A minibinder against a Capnocytophaga DUF1643 protein

Our target is a DUF1643 domain-containing protein from Capnocytophaga. The site is made mostly of loops, with a few helical residues, and offers charged side chains, tyrosine rings and exposed backbone.

Here is the target: MIRDMENIKYAPTHCESTGKAQGEYRYYLEQIGDKMLFIIGLNPSTANEDTCDRTMGRVLSFVQNTGYNGFVMLNLYPQRQTDKYALPKEQDEAIHQKSLQYIRELGEKYPTADILLAFGNGITLRSYLKKNLGDIIEVLGERKYLQIGTLTAKGYPRHPLYAVNNCSLVSCNIEKFKK

And here is the starting binder, 67 residues long: VTSIKYDASLAEIEAELARLAPRYPLARRLLRRVRAGEFTEDDADEYFRLVRAVIARRRARGGGPPQ

The two are predicted to dock like this:
């Protein structure tokens, strides 16, 4: 009997969003599995329960053979923007608080989920993005925090689009990202 | 290039850098890094700054549409 290695495919079970259009919000994209990984990106682009985008494709490539078979894709700010430079200069605070409430509920639903930080240098584009990371870490608390390979030259966890192939997921020291 | 593809693959970035390399020393440096397998997110940040500047320069040379 040949046993397949545990491979994760893109098969989301839920997308919590206001819509698919650029500028609308995707609060989280969930694929239920036995071993869950929360992924914290910068902001959503186009992925939903029916459509994978290049970012999600790259995330899944780094997650292969790690034992995770489910995920929750989360972001520092939930606004769909393919052009990250079009993110608003000031966030909608009610939207951020709603995003935090979903993250809190998901953290309770999956109390042992590990956290992959994958937002890249884009966190420097707007001042609220660093503050939002601090809020998210405060909500999720003590967990295993991971990154793709080494930090960027600017000292941030790598974005999946530009991480070198074959990087491992490794422990991330989050002390500098805490409030 | 006429617009920025922020989810461009490394192959697409290499092709654009090759087109820009005759004119732009930064493009030549980034092209070498892509071809050497050394291209990083910091290099991608430089690439997008370059492409944005090229698009802006072309619009200025075209006489700019009336505002």
């Amino acid at each position: 009997m040949i046993r397949d290695m545990e491979n994760i495919k893109y098969a989301p079970t839920h997308c919590e969003s206001t819509g698919k259009a650029q500028g609308e919000y995707r609060y989280y994209l969930e694929q239920i599995g036995d071993k869950m990984l929360f992924i914290i990106g910068l902001n959503p682009s186009t992925a939903n329960e029916d459509t994978c985008d290049r970012t999600m494709g790259r995330v899944l490539s780094f997650v292969q053979n790690t034992g995770y078979n489910g995920f929750v894709m989360l972001n520092l700010y939930p606004q769909r923007q393919t052009d990250k430079y079009a993110l608003p200069k000031e966030q909608d605070e009610a939207i951020h608080q709603k995003s935090l409430q979903y993250i809190r509920e998901l953290g309770e639903k999956y109390p042992t989920a590990d956290i992959l930080l994958a937002f890249g240098n884009g966190i420097t584009l707007r001042s609220y993005l660093k503050k939002n990371l601090g809020d998210i870490i405060e909500v999720l608390g003590e967990r295993k925090y991971l990154q793709i390979g080494t930090l960027t030259a600017k000292g941030y966890p790598r974005h999946p689009l530009y991480a070198v192939n074959n990087c491992s997921l490794v422990s991330c020291n989050i002390e500098k990202f805490k409030k | 290039v006429t617009s920025i593809k922020y989810d461009a693959s490394l192959a697409e970035i290499e092709a654009e850098l090759a087109r820009l390399a005759p004119r732009y020393p930064l493009a030549r440096r980034l092209l070498r890094r892509v071809r050497a397998g050394e291209f990083t997110e910091d290099d991608a940040d430089e690439y997008f700054r370059l492409v944005r500047a090229v698009i802006a320069r072309r619009r200025a040379r075209g006489g700019g549409p009336p505002q």

The binder's N-terminal loop sets Y6 against target D83 and Y85, while its third helix faces target N121, A153, K154 and Y162. The structures and effects we will discuss are all computed predictions, untested by experiment. Each mutant is built on, and compared with, the best design so far, which I call the reference.

We begin with T40→Y + A44→I, after which the interface is plausibly less stable. In the reference, binder T40 only grazes target R158 and Y162, and A44 rests against that same tyrosine. The mutant cannot be placed reliably, so crowding by the larger side chains is only a guess.

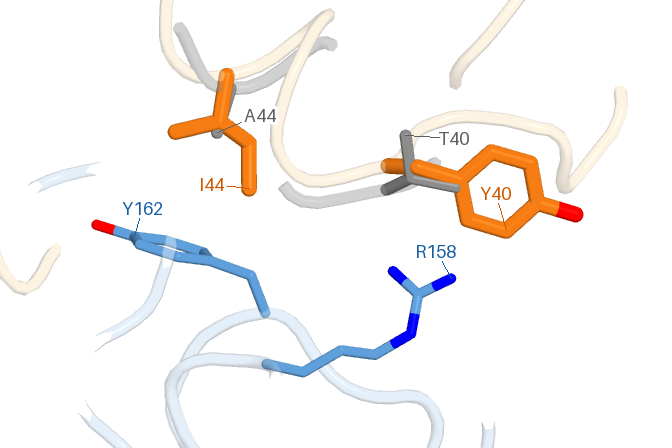
T40→Y + A44→I near target R158 and Y162, with old side chains in gray, new ones in orange and target residues in blue. Throughout, dashed lines are the polar contacts of just the one model drawn; some don't hold up in repeat predictions, and the text doesn't count them.

The Y6→W + D42→T mutant is predicted to bind more weakly than the reference. Binder Y6 hydrogen-bonds to target D83, and binder D42 to target N121 and the backbone of A153. Both mutations remove groups suited to such bonds, though the new contacts are uncertain.

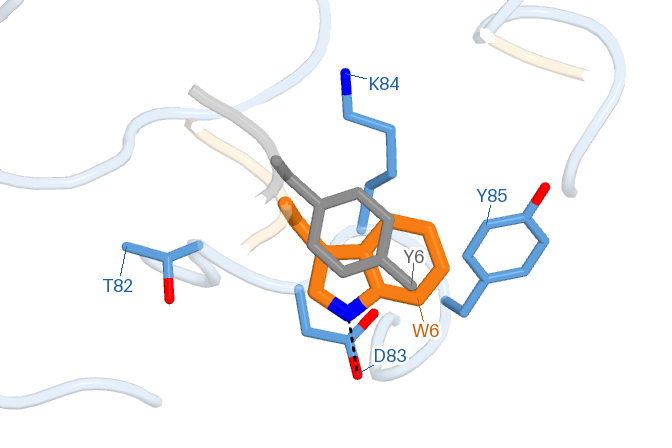
Y6→W beside target T82, D83, K84 and Y85.

At the same positions, Y6→I + D42→S is predicted to make the binder far less sticky. Isoleucine has no ring to lay against target Y85, and serine may be too short to replace the aspartate. With no dependable structure, we cannot divide the blame.

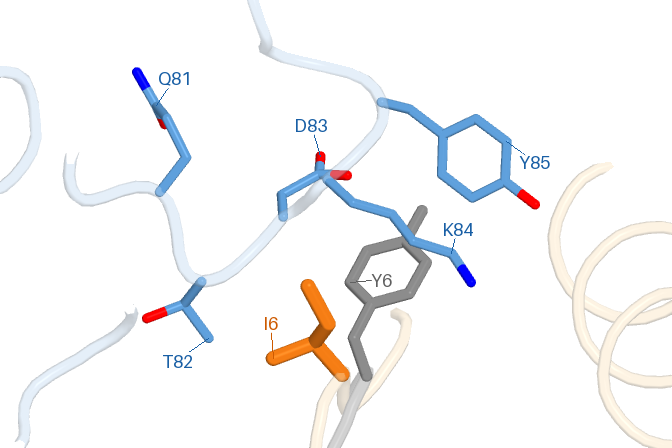
Y6→I, laid onto the earlier design's pose, with target Q81 through Y85.

E41→R + R52→K gives a much weaker predicted binder. Binder E41 lies against target G120, N121, T152 and Y162 and bonds to the backbone of N121 and H159, while binder R52 leans on target Y85. A long, positive arginine may not suit the glutamate's niche, but the mutant's geometry is unresolved.

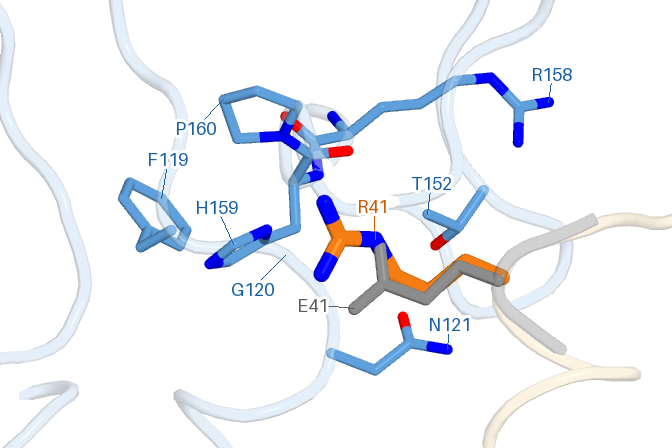
E41→R, laid onto the earlier design's pose, near target G120, N121, T152, R158 and H159.

The T40→L + D42→T mutant would be expected to bind more weakly than the reference. No trustworthy arrangement emerges. Since binder T40 has little contact to lose, I suspect the cost lies in the aspartate's bonds to target N121 and A153.

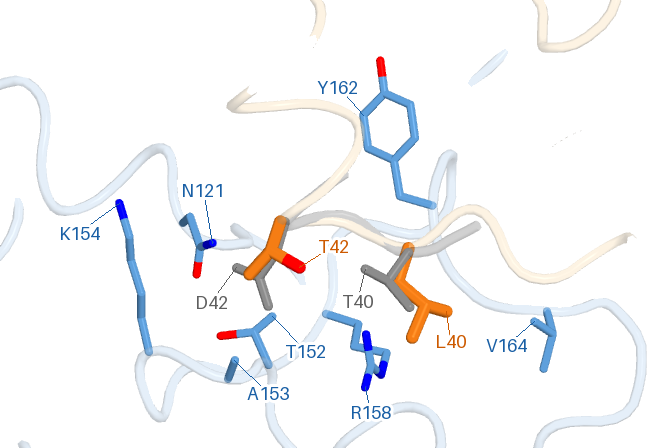
T40→L + D42→T with target N121, A153, K154, R158 and Y162.

With A8→Y + D42→Y, the modelled complex is likely much looser. Binder A8 only brushes target R54 and Y162, whereas D42 sits against target A153. Either new ring could be too bulky, although where they would settle is unclear.

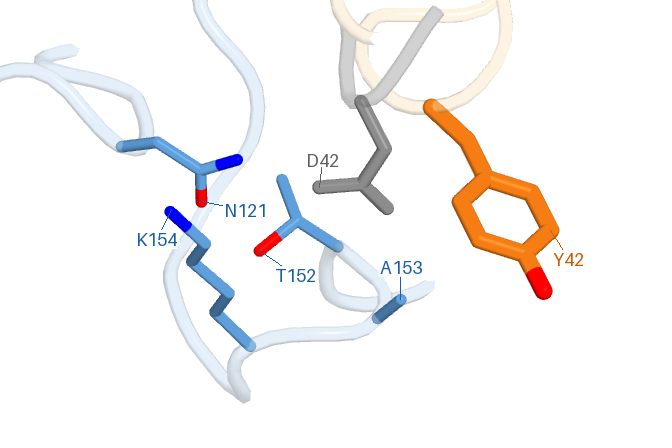
D42→Y beside target N121, T152, A153 and K154.

After K5→D + Y6→T, the interface is plausibly far more stable. Binder K5 has no steady partner, but D5 forms a salt bridge with target R54. T6 gives up the tyrosine's bond to target D83 and instead hydrogen-bonds to the backbone of T82 and K84, pairs its own backbone with T82, and nestles against K84 and Y85. The smaller side chain seems to let the loop lie closer. Either mutation may drive the gain, which comes even though binder D42 loses its bond to target A153. We carry both forward in the new reference.

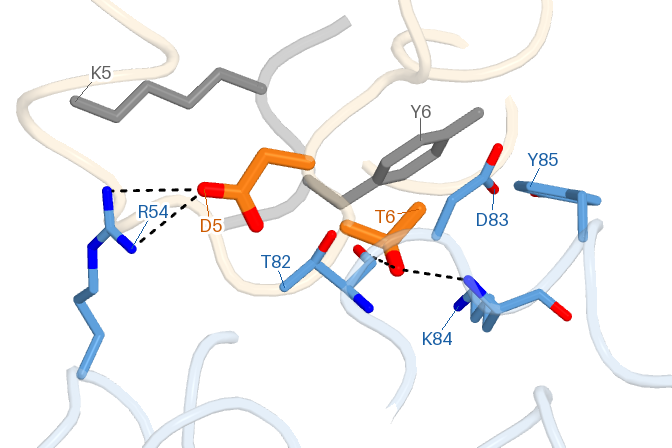
K5→D + Y6→T with target R54 and T82 through Y85.

T6→N + I13→V is predicted to weaken binding. Binder N6 keeps the backbone pairing with target T82, but loses the side-chain bond to that residue and the contact with Y85. Binder position 13 hardly reaches target Y162 either way, so the lost threonine is the likelier cause.

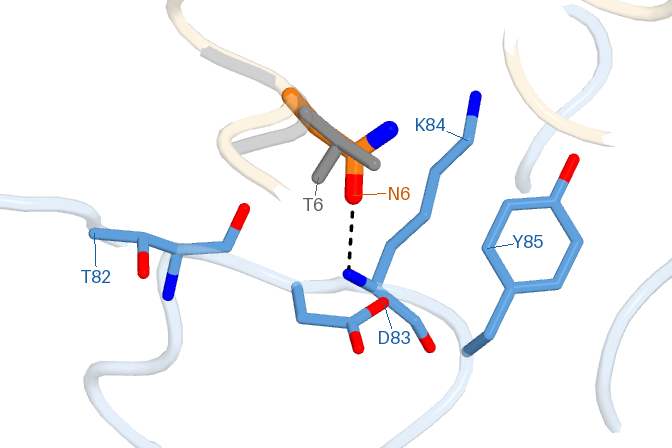
T6→N beside target T82, D83, K84 and Y85.

In the prediction, T6→S + D7→H leaves the binder about as sticky as before. Serine preserves the bonds to the backbone of target T82 and K84 without touching Y85, suggesting that the small hydroxyl side chain is what matters. H7 keeps the aspartate's bond to target T55 and removes a negative charge near target D53, yet there is no clear net gain. The reference stays.

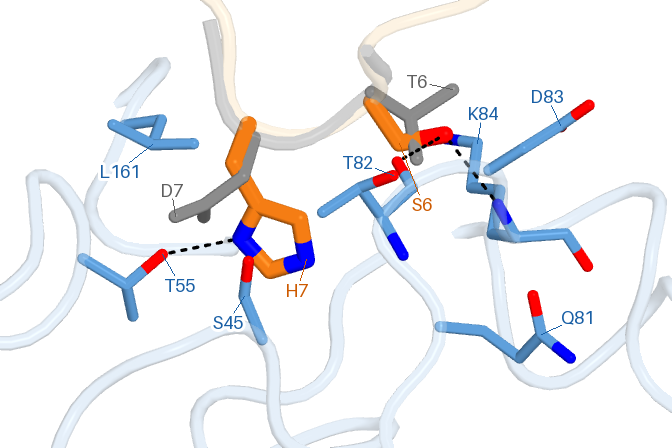
T6→S + D7→H with target S45, T55, T82 and K84.

Set against the reference, I4→D + T6→W is computed to be a far weaker binder. Binder I4 lies against target D83 and Y85, so an aspartate there could meet a like charge, and tryptophan can hardly mimic threonine's close backbone bonds. These are inferences, as the mutant has no reliable placement.

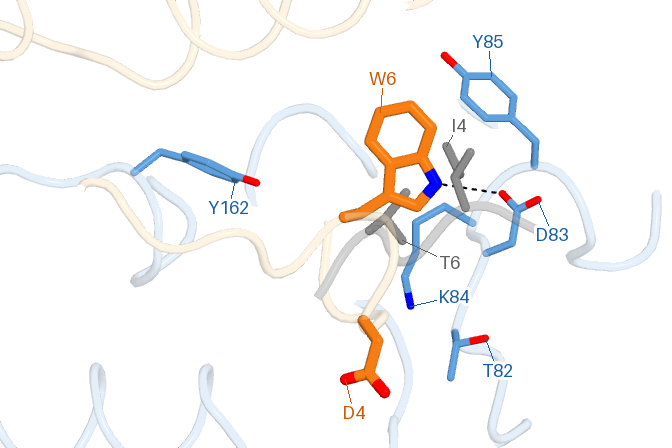
I4→D + T6→W near target T82 through Y85 and Y162.

The D5→H + E41→N mutant would be expected to bind much more tightly. H5 trades the salt bridge with target R54 for a hydrogen bond to T82. N41 leaves target G120, N121 and T152, keeps a bond to the H159 backbone, and adds bonds to R158 and the L161 backbone, while its own backbone pairs with Y162. A short amide, able both to donate and to accept hydrogen bonds, appears to suit this loop. Binder D7 also gains a bond to target S45 and is no longer close to D53. This mutant becomes the reference.

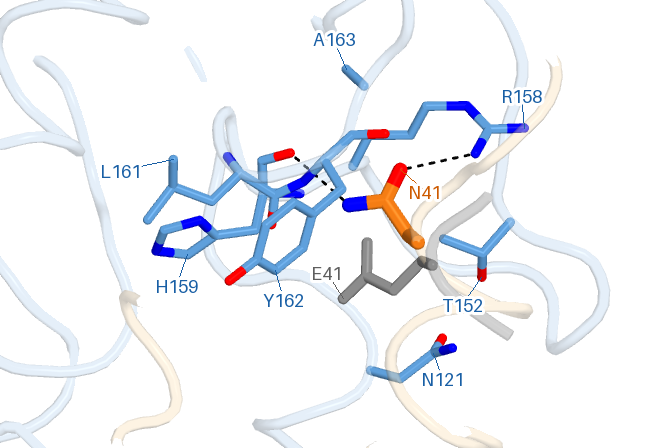
E41→N among target N121, R158, H159, L161 and Y162.

The modelled complex bearing D7→A + L10→Y is likely far looser. Alanine cannot make the side-chain bond to target S45, and a tyrosine may not fit where binder L10 meets target Y162. The mutant's placement is too uncertain to confirm either idea.

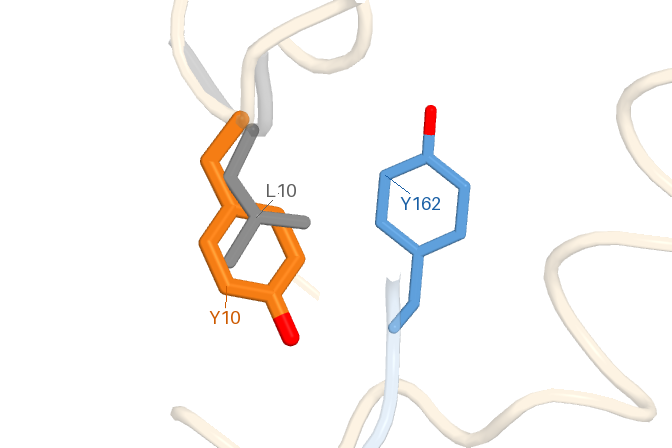
L10→Y, laid onto the earlier design's pose, next to target Y162.

Following S9→T + N41→E, the interface is plausibly much less stable. Binder position 9 still touches target R54, but glutamate returns to its old niche, giving up the bonds to target R158, L161 and Y162. Since H5 is still present, this points to N41 as a major contributor, without strictly isolating it.

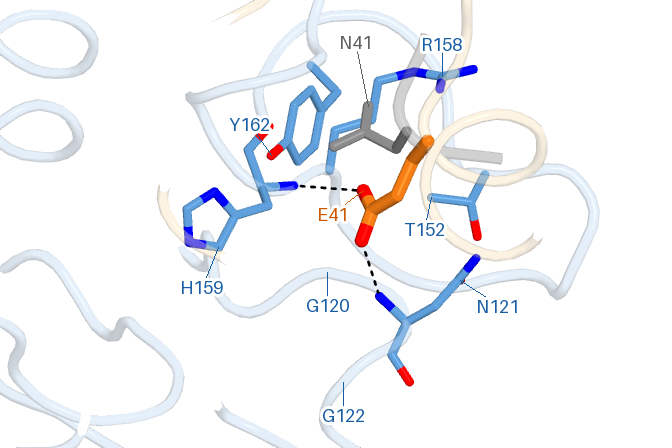
N41→E with target G120, N121, T152, R158, H159 and Y162.

T6→M + N41→E is predicted to show far weaker binding. Methionine has no hydroxyl for the backbone of target T82 and K84, and glutamate has no amide for the loop around target H159. Both patches are probably disturbed, though no convincing structure shows how.

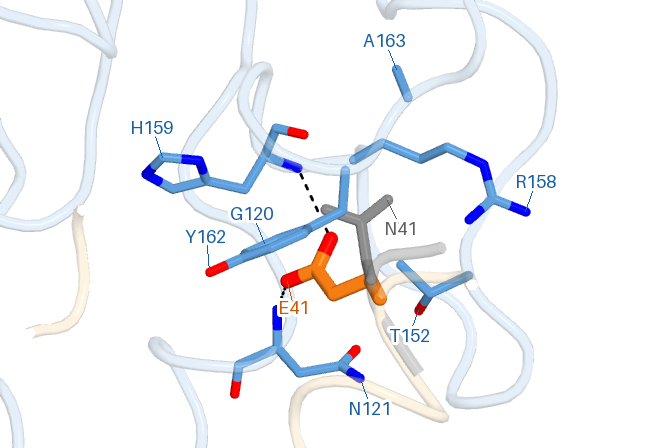
N41→E near target N121, R158, H159, Y162 and A163.

As modelled, H5→Y + T6→Y makes the binder less sticky. Y5 loses the bond to target T82 and finds no lasting partner. Y6 rests on target D83 and Y85 without the threonine's bonds to T82 and K84. Binder I4 loses its packing and D7 its bond to target S45, as though the rings displace the loop.

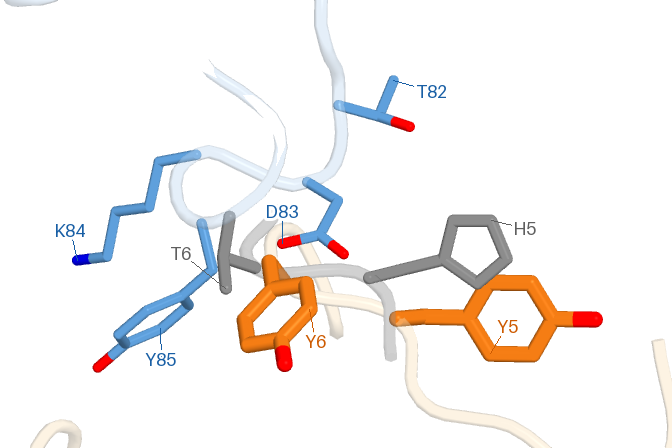
H5→Y + T6→Y beside target T82, D83, K84 and Y85.

I4→N + T6→Q is predicted to be a much weaker binder than the reference. N4 loses the isoleucine's contact with target D83 and Y85. Q6 still reaches the backbone of target T82 with its side chain, but the backbone pairing and the bond to K84 are gone. Polarity alone seems insufficient at this position.

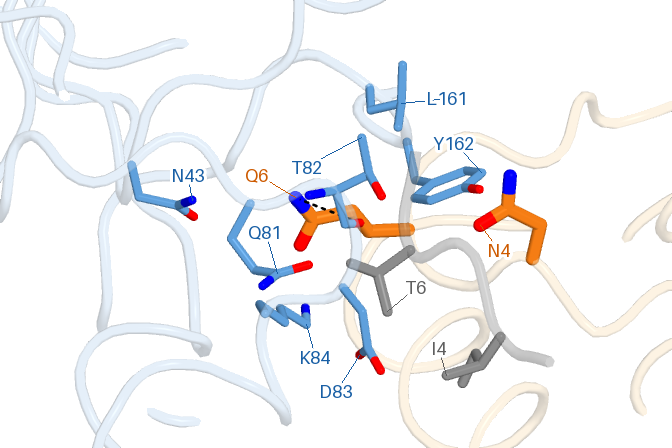
I4→N + T6→Q with target T82, D83, K84 and Y162.

The best design overall therefore carries K5→H + Y6→T + E41→N, and its predicted binding is far better than that of the start.

Here is its sequence: VTSIHTDASLAEIEAELARLAPRYPLARRLLRRVRAGEFTNDDADEYFRLVRAVIARRRARGGGPPQ

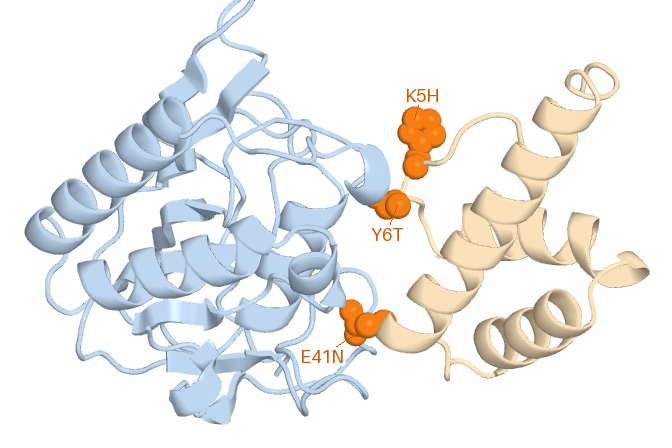
The whole final complex, with the target in pale blue, the binder in pale orange and the side chains that differ from the start as orange spheres.

So what does this target want? The predictions favor short polar side chains that hydrogen-bond to its backbone. At binder position 6, that means threonine, or perhaps serine, facing target T82 and K84. At position 41, it means asparagine facing the target loop from R158 to Y162. Because the mutations come in pairs, these individual preferences remain inferences.

Around those anchors, the favored binder has a hydrophobic I4 against target D83 and Y85, with H5 bonding to target T82 and D7 to target S45. Binder L10, I13, F39, A44 and F48 give target Y162 nonpolar surroundings. Acidic side chains complete the interface: binder D42 and D45 bond to target N121, D45 also pairs with target K84, and E12 pairs with target R54.

The predictions argue against long or bulky residues at position 6, glutamate or arginine at 41, a polar residue at 4, and replacing D42. They also counsel caution about adding bulk around target Y162.